Client: One aspartate of my target, a DUF317 domain-containing protein, sits in a cradle of hydrogen bonds from the antibody's heavy chain. How do mutations around that site change the design?

Target: MDTVPAEAPQPVVGPHTRVTVPVWLAGACDTRPVFDAVDAWEVLDDTPGHVVVEHPDRGVRVAFLPERPGGYRPDAVWEVTAYADPDDERHLWKAVFGAATPPEAVAAFIAAATDPAGAVRHPDELPHRTRR

Starting Fv: VH: QVQLVQSGAEVKKPGASVKVSCKASGYTFTSYAMHWVRQAPGQGLEWIGKIIPSAGVTHFNQKFEDRATLTVDRSTSTVYMELSSLRSEDTAVYYCAKSQNHALAYWGQGTTVTVSS VL: DIQMTQSPSSLSASVGDRVTITCRTSGNDYIFLAWYQQKPGKAPKLLIYNVDNLADAVPSRFSGSGSGTDYTLTISSLQPEDFATYYCQHYSRNTVTFGGGTKVEIK

Predicted structure:
Amino acid sequence: MDTVPAEAPQPVVGPHTRVTVPVWLAGACDTRPVFDAVDAWEVLDDTPGHVVVEHPDRGVRVAFLPERPGGYRPDAVWEVTAYADPDDERHLWKAVFGAATPPEAVAAFIAAATDPAGAVRHPDELPHRTRR
Amino acid sequence: QVQLVQSGAEVKKPGASVKVSCKASGYTFTSYAMHWVRQAPGQGLEWIGKIIPSAGVTHFNQKFEDRATLTVDRSTSTVYMELSSLRSEDTAVYYCAKSQNHALAYWGQGTTVTVSS
Amino acid sequence: DIQMTQSPSSLSASVGDRVTITCRTSGNDYIFLAWYQQKPGKAPKLLIYNVDNLADAVPSRFSGSGSGTDYTLTISSLQPEDFATYYCQHYSRNTVTFGGGTKVEIK
């Protein structure tokens, strides 16, 4: 994540002018940062109103669910789900992002969760369903 | 910045195979899918398939599934497309293209493959 | 097995005209629809992705719209360099389908 310059200029706003803002002010009008981050992932489902993709190692899925079955949930439009066993429907954890979440923040979360450098843990700290 | 450089033109007889290379530079090779598209003379664009370089996973247009093979050499950032059992209707320009946001954002210069008796 | 029907197959227009090209899908509403420009002897060039997002360095006279099964590429004021063939492209279930193309000829 790039640092903001100490004296970043105030945006000049007009009806057709693109501006740069801090990510927390960006809103959710653009899904491009997420779908760029997962471009090389396997598309599992992309029927109307939702997209589900899976990391090449199959341990993480990202879902974009603006029109989920059973009704709209503004607090759960993006879901990032991790699995110990890709063939086991029970997940290890799930992160949920609401409709107003900037997609740049969702993309940063995905990058961190799938960082090939990994995370250092004592074996006793691992989930009991993980063989490490 | 992004560059896709393809191998040179090929002339083949029916029944032979052709292998076209695509060397990528200017981006993180394993973060984006690579696609292959062909265009016969005077015709439209026809998708052949894609490869995900990090895992080697491939997907194909059903038309080519039995004859096309996509492979990757990660050490040289190169993707290969092989088409076997060539027919005269396989005469076309073959393009590699880098995916971005599930669109084909950057294209190679094309490789002409001519299949004739 | 998505089919793409692109229309018209060709058109002629004058410099300054508004040009509209349409693409109809046999399948569902998708967010992964793109438009390409191809000039004779050249590789295609991405114009629009995700229905309505302008690719880098593409002039603002190009725009995309649509939803469901109907999608449109619009050139608001045709320029001489816009003589080309235009393709729509849809991506679903790890596969790509192209429309048949629209040849734009300038009078």

Consultant: The structures and binding effects are all model predictions, so experiments might show otherwise. Numbering runs sequentially along each chain. Antibody residues are marked heavy or light; the rest, like that aspartate, D39, belong to the target. The template is the best design so far.

Client: Do heavy A55K, light L33F and light T95L bring stronger binding than the start?

Consultant: Yes, stronger binding is predicted, and this becomes the template. In CDR-H2, heavy A55 only grazes P56, whereas lysine lies against it and forms a salt bridge with D57. Neither light position makes steady target contact before or after, so the lysine is the likeliest contributor, though it isn't tested alone.

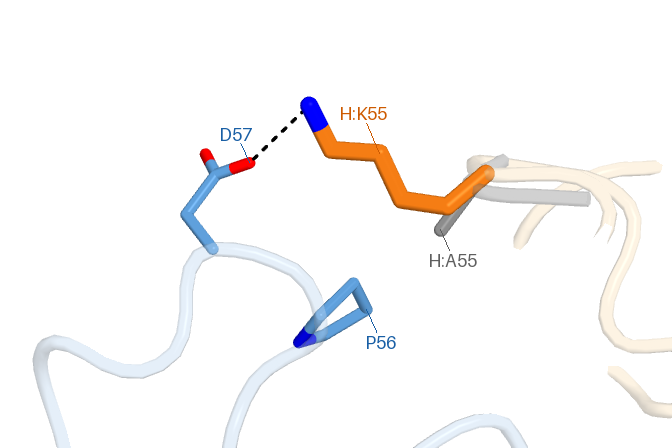
Heavy A55K beside P56 and D57, with the old side chain gray, the new one orange and target residues blue. The close-ups each come from a single predicted structure, whose polar contacts are dashed; only those that persist from model to model count as bonds in the text.

Client: Is the variant with light Y49W, Y91F and N94T going to bind worse?

Consultant: Yes, far worse in the prediction. In the template, light Y49 hydrogen-bonds to R32, light Y91 rests on V43, and light N94 bonds to E42 and the V43 backbone. The variant has no reliable placement, so I can't say which change matters.

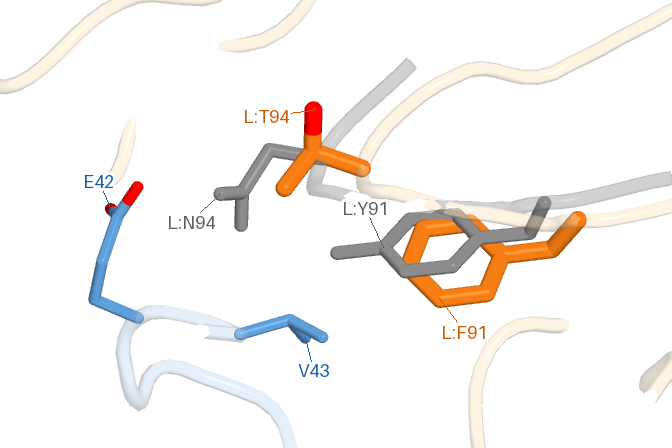
Light N94T and Y91F near E42 and V43.

Client: Do heavy S99K, light Y91N and light R93S sacrifice binding strength?

Consultant: Yes, predicted strength falls sharply, and the binding geometry is uncertain. Heavy S99 hydrogen-bonds to D39, where lysine may be too long despite its favorable charge. The light mutations remove the ring against V43 and the arginine paired with D45.

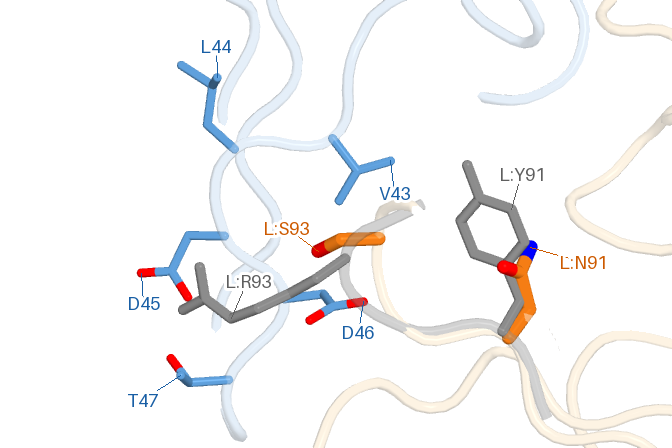
Light R93S and Y91N, laid onto the earlier design's pose, near V43, L44, D45 and D46.

Client: Does light F32L strengthen binding?

Consultant: No, modelled binding roughly matches the template, which stays. Leucine in CDR-L1 keeps the V51 contact but loses F35, and light R93 loses its backbone bond to D46. New contacts from heavy N101 to R32 and heavy H102 to V38 may compensate.

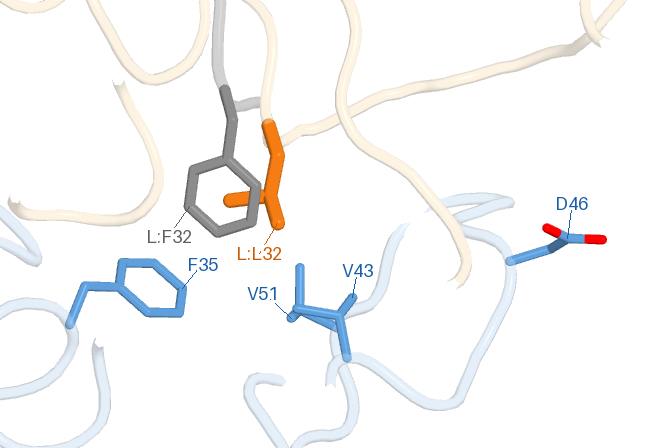
Light F32L near F35 and V51.

Client: Is the heavy H102F variant going to bind worse?

Consultant: No, it is predicted to bind better and becomes the template. Histidine at this CDR-H3 position offers a backbone hydrogen bond to D39. Phenylalanine keeps that and also nestles against F35, V38, D39 and V43. Its nonpolar ring probably suits this largely hydrophobic patch better than polar histidine does.

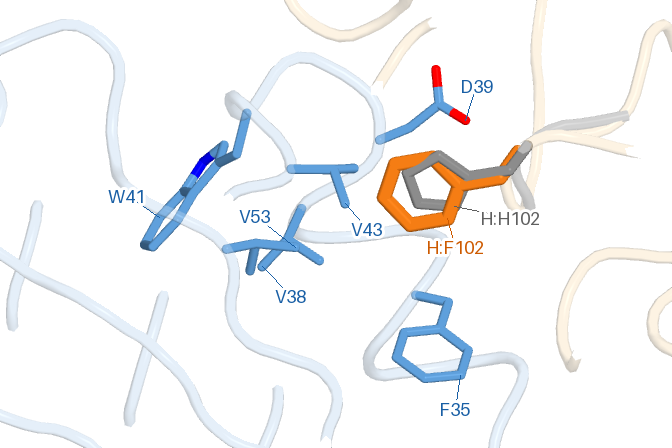
Heavy H102F among F35, V38, D39 and V43.

Client: Does light I31L sacrifice strength?

Consultant: No, computed strength is preserved, though the mutation isn't kept. The side chain still touches F64 and trades V51 for F35, apparently an even hydrophobic exchange.

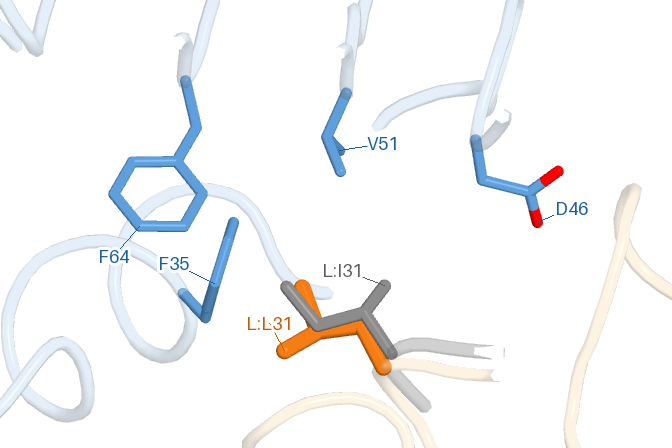
Light I31L near F35, V51 and F64.

Client: Do heavy I52F, S54E and F102L bring stronger binding?

Consultant: No, predicted binding weakens greatly, with no trustworthy arrangement of the complex. A ring may crowd A40 where heavy I52 fits, glutamate adds negative charge near P56 on an acidic surface, and leucine may underfill the F35 patch. Any of these could contribute.

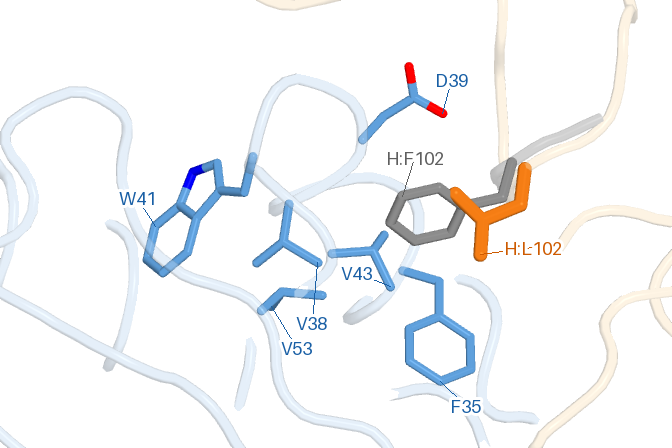
Heavy F102L, laid onto the earlier design's pose, near F35, V38, D39 and V43.

Client: Will the heavy S31A variant bind worse?

Consultant: No, about equally in the model, so the template stands. Both side chains merely brush D39 and A40, which suggests the hydroxyl does little.

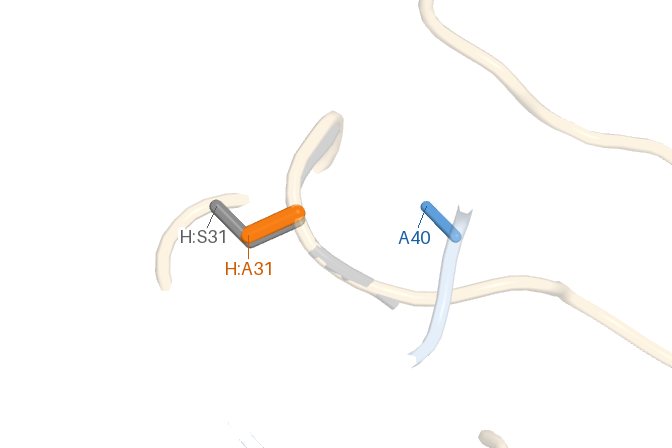
Heavy S31A beside A40.

Client: Do heavy K55L and F102H cost binding strength?

Consultant: Yes, a large loss is predicted. Leucine cannot pair with D57, and histidine undoes the earlier gain at the hydrophobic patch. That is inference from the template's contacts, since the variant's position on the target is unclear.

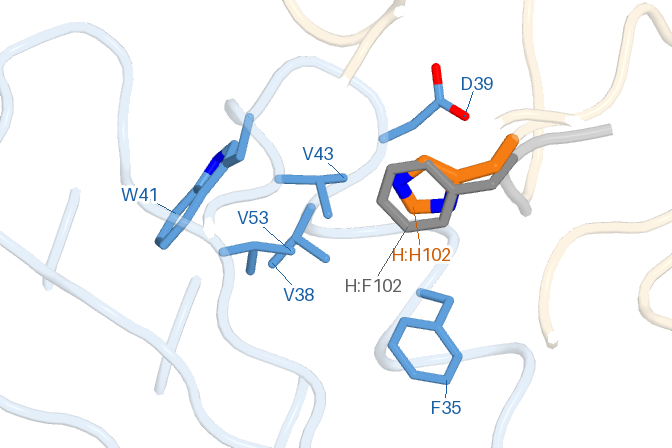
Heavy F102H near F35, V38, D39 and V43.

Client: Does light D56Y make binding stronger?

Consultant: No, expected binding is about level, and the template is unchanged. This CDR-L2 aspartate forms a salt bridge with R32, while tyrosine finds no lasting contact. The bridge therefore looks dispensable.

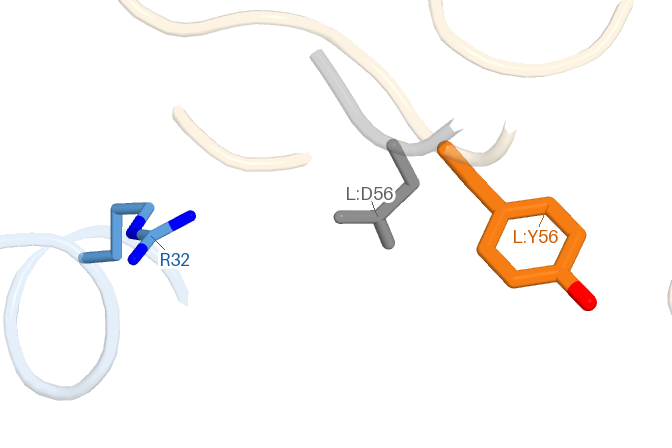
Light D56Y near R32.

Client: Is the variant with heavy S54T and light N94T going to bind worse?

Consultant: Yes, much worse, by prediction. Heavy T54 sits more snugly on P56 than serine does, but light T94 hardly reaches E42 or V43 and loses asparagine's hydrogen bonds to both. Light Y91 also leaves V43, and light R93 loses a salt bridge with D46. A loosened CDR-L3 is the likely cause, though the mutations aren't separated.

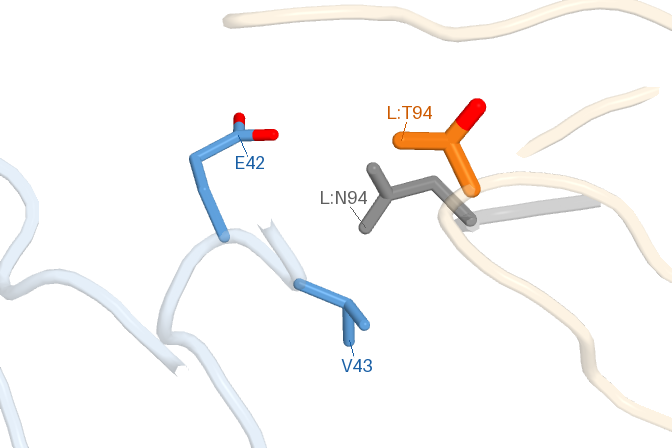
Light N94T beside E42 and V43.

Client: Do heavy S54E and Q100E sacrifice strength?

Consultant: Yes, modelled strength drops. Heavy E54 gains packing against P56, and heavy E100 retains the backbone bond to D39 but puts its carboxylate near D36. Repulsion from this acidic site plausibly outweighs the added contact.

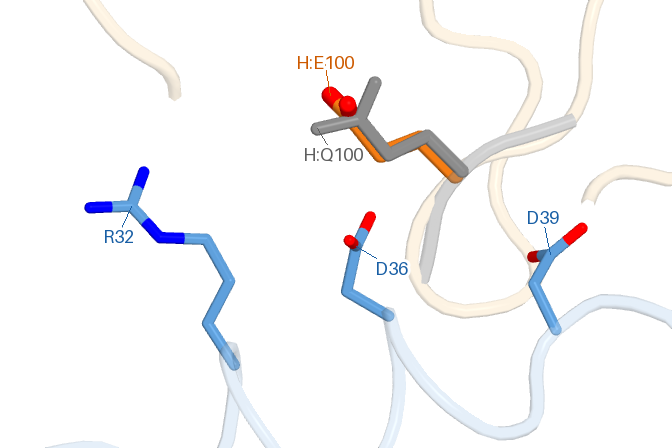
Heavy Q100E near R32, D36 and D39.

Client: Does heavy N101K bring stronger binding?

Consultant: No, predicted binding is far weaker. Lysine keeps the contacts with R32, F35, D36 and D39, and even adds a salt bridge to D36. Light D56 loses its bridge to R32, but that loss is tolerated in light D56Y. The contacts don't explain this result.

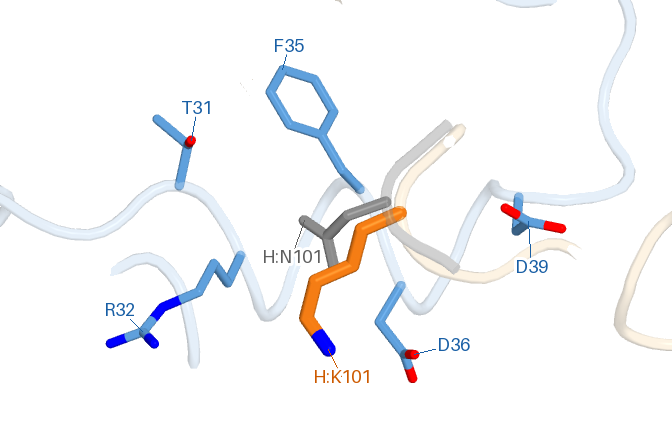
Heavy N101K among R32, F35, D36 and D39.

Client: Will the variant with heavy I52N, K55V and F102L bind worse?

Consultant: Yes, worse in the model. Heavy N52 swaps packing on A40 for a bond to its backbone, heavy V55 keeps P56 but loses D57, and heavy L102 holds D39 while giving up F35, V38 and V43. Elsewhere, light D56 pairs with R18 and light N94 loses its E42 bond. The missing ring and positive charge are reasonable suspects.

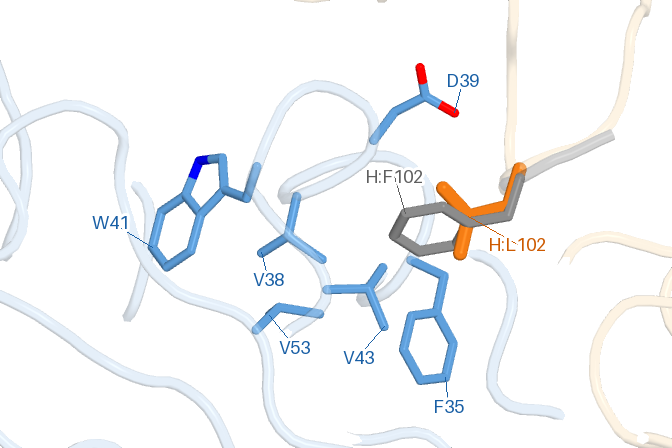
Heavy F102L near F35, V38, D39 and V43.

Client: Do heavy K55S, heavy F102H and light D29N give up strength?

Consultant: Yes, computed strength declines. Serine loses the D57 bridge, histidine retains only D39, and light N29 has a fainter contact with P48 than aspartate does. A new bridge from light D56 to R18 apparently can't make up the difference.

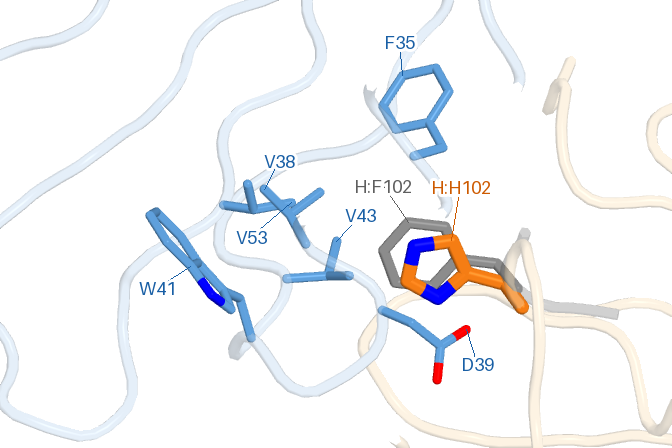
Heavy F102H beside F35, V38, D39 and V43.

Client: Do heavy A33V and light F32E bring stronger binding than the template?

Consultant: No, predicted binding weakens severely, and the variant settles into no dependable orientation. Heavy A33 in CDR-H1 bonds to D39 through its backbone, and a branched valine may hinder that close approach. Glutamate would put a charge where light F32 lies against the nonpolar F35 and V51. Either or both could be responsible.

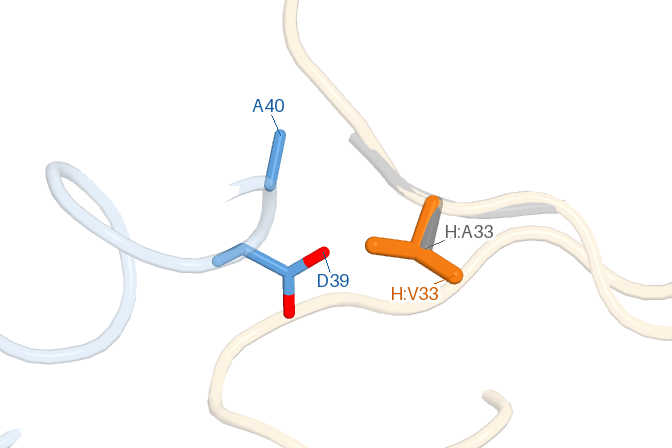
Heavy A33V, laid onto the earlier design's pose, near D39 and A40.

Client: Is the variant with heavy V57I and light D29N going to bind worse?

Consultant: No, better binding is predicted, and both mutations are kept. Heavy V57 only skims E42, whereas the larger isoleucine leans on P56, and heavy I52 now meets E42. Light N29 stays against P48 while shedding a negative charge. Better packing or less repulsion could explain the gain, which comes despite losing the light D56 bridge to R32 and the light N94 bond to E42.

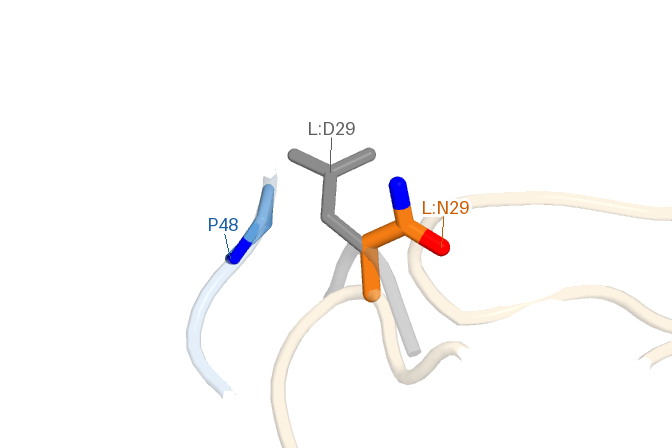
Light D29N beside P48.

Client: Which design comes out best?

Consultant: That latest variant, which carries heavy A55K, V57I and H102F with light D29N, L33F and T95L. It is predicted to bind far better than the start, and its interface is modelled with confidence.

Final Fv: VH: QVQLVQSGAEVKKPGASVKVSCKASGYTFTSYAMHWVRQAPGQGLEWIGKIIPSKGITHFNQKFEDRATLTVDRSTSTVYMELSSLRSEDTAVYYCAKSQNFALAYWGQGTTVTVSS VL: DIQMTQSPSSLSASVGDRVTITCRTSGNNYIFFAWYQQKPGKAPKLLIYNVDNLADAVPSRFSGSGSGTDYTLTISSLQPEDFATYYCQHYSRNLVTFGGGTKVEIK

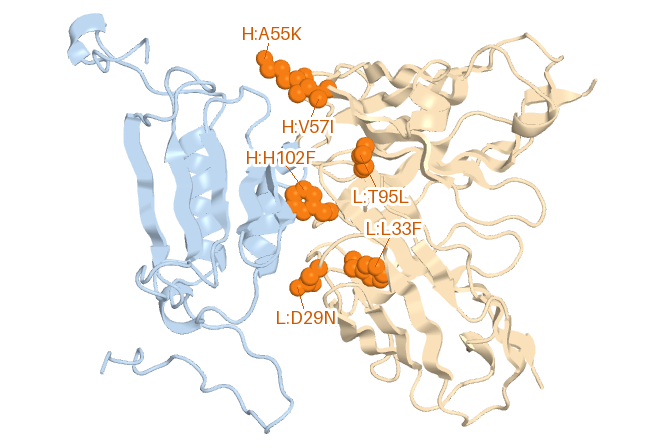
The whole final complex, with the target pale blue, the binder pale orange and the side chains that differ from the start as orange spheres.

Client: So what does this target want from a binder?

Consultant: The predictions favor keeping D39 surrounded by hydrogen bonds, from the heavy S99 side chain and the backbones of heavy A33, Q100, N101 and F102. Beside it, they favor phenylalanine at heavy 102 to cover F35, V38 and V43, the only gain traced to a single mutation. Light 31 and 32 extend that nonpolar contact, and each tolerates leucine.

Around this core, the favored design has lysine at heavy 55 facing D57, isoleucine at heavy 57 on P56, arginine at light 93 facing D45 and D46, and light Y91 and N94 holding V43. The evidence for these comes from combined mutations, so their individual shares are uncertain.

With the same caution, the predictions argue against larger side chains at heavy 33 and 99, threonine at light 94, and new negative charge near D36 or against F35 and V51. Positive charge isn't welcome everywhere on this acidic surface either: lysine at heavy 101 gains a salt bridge and is still predicted to bind far worse than asparagine.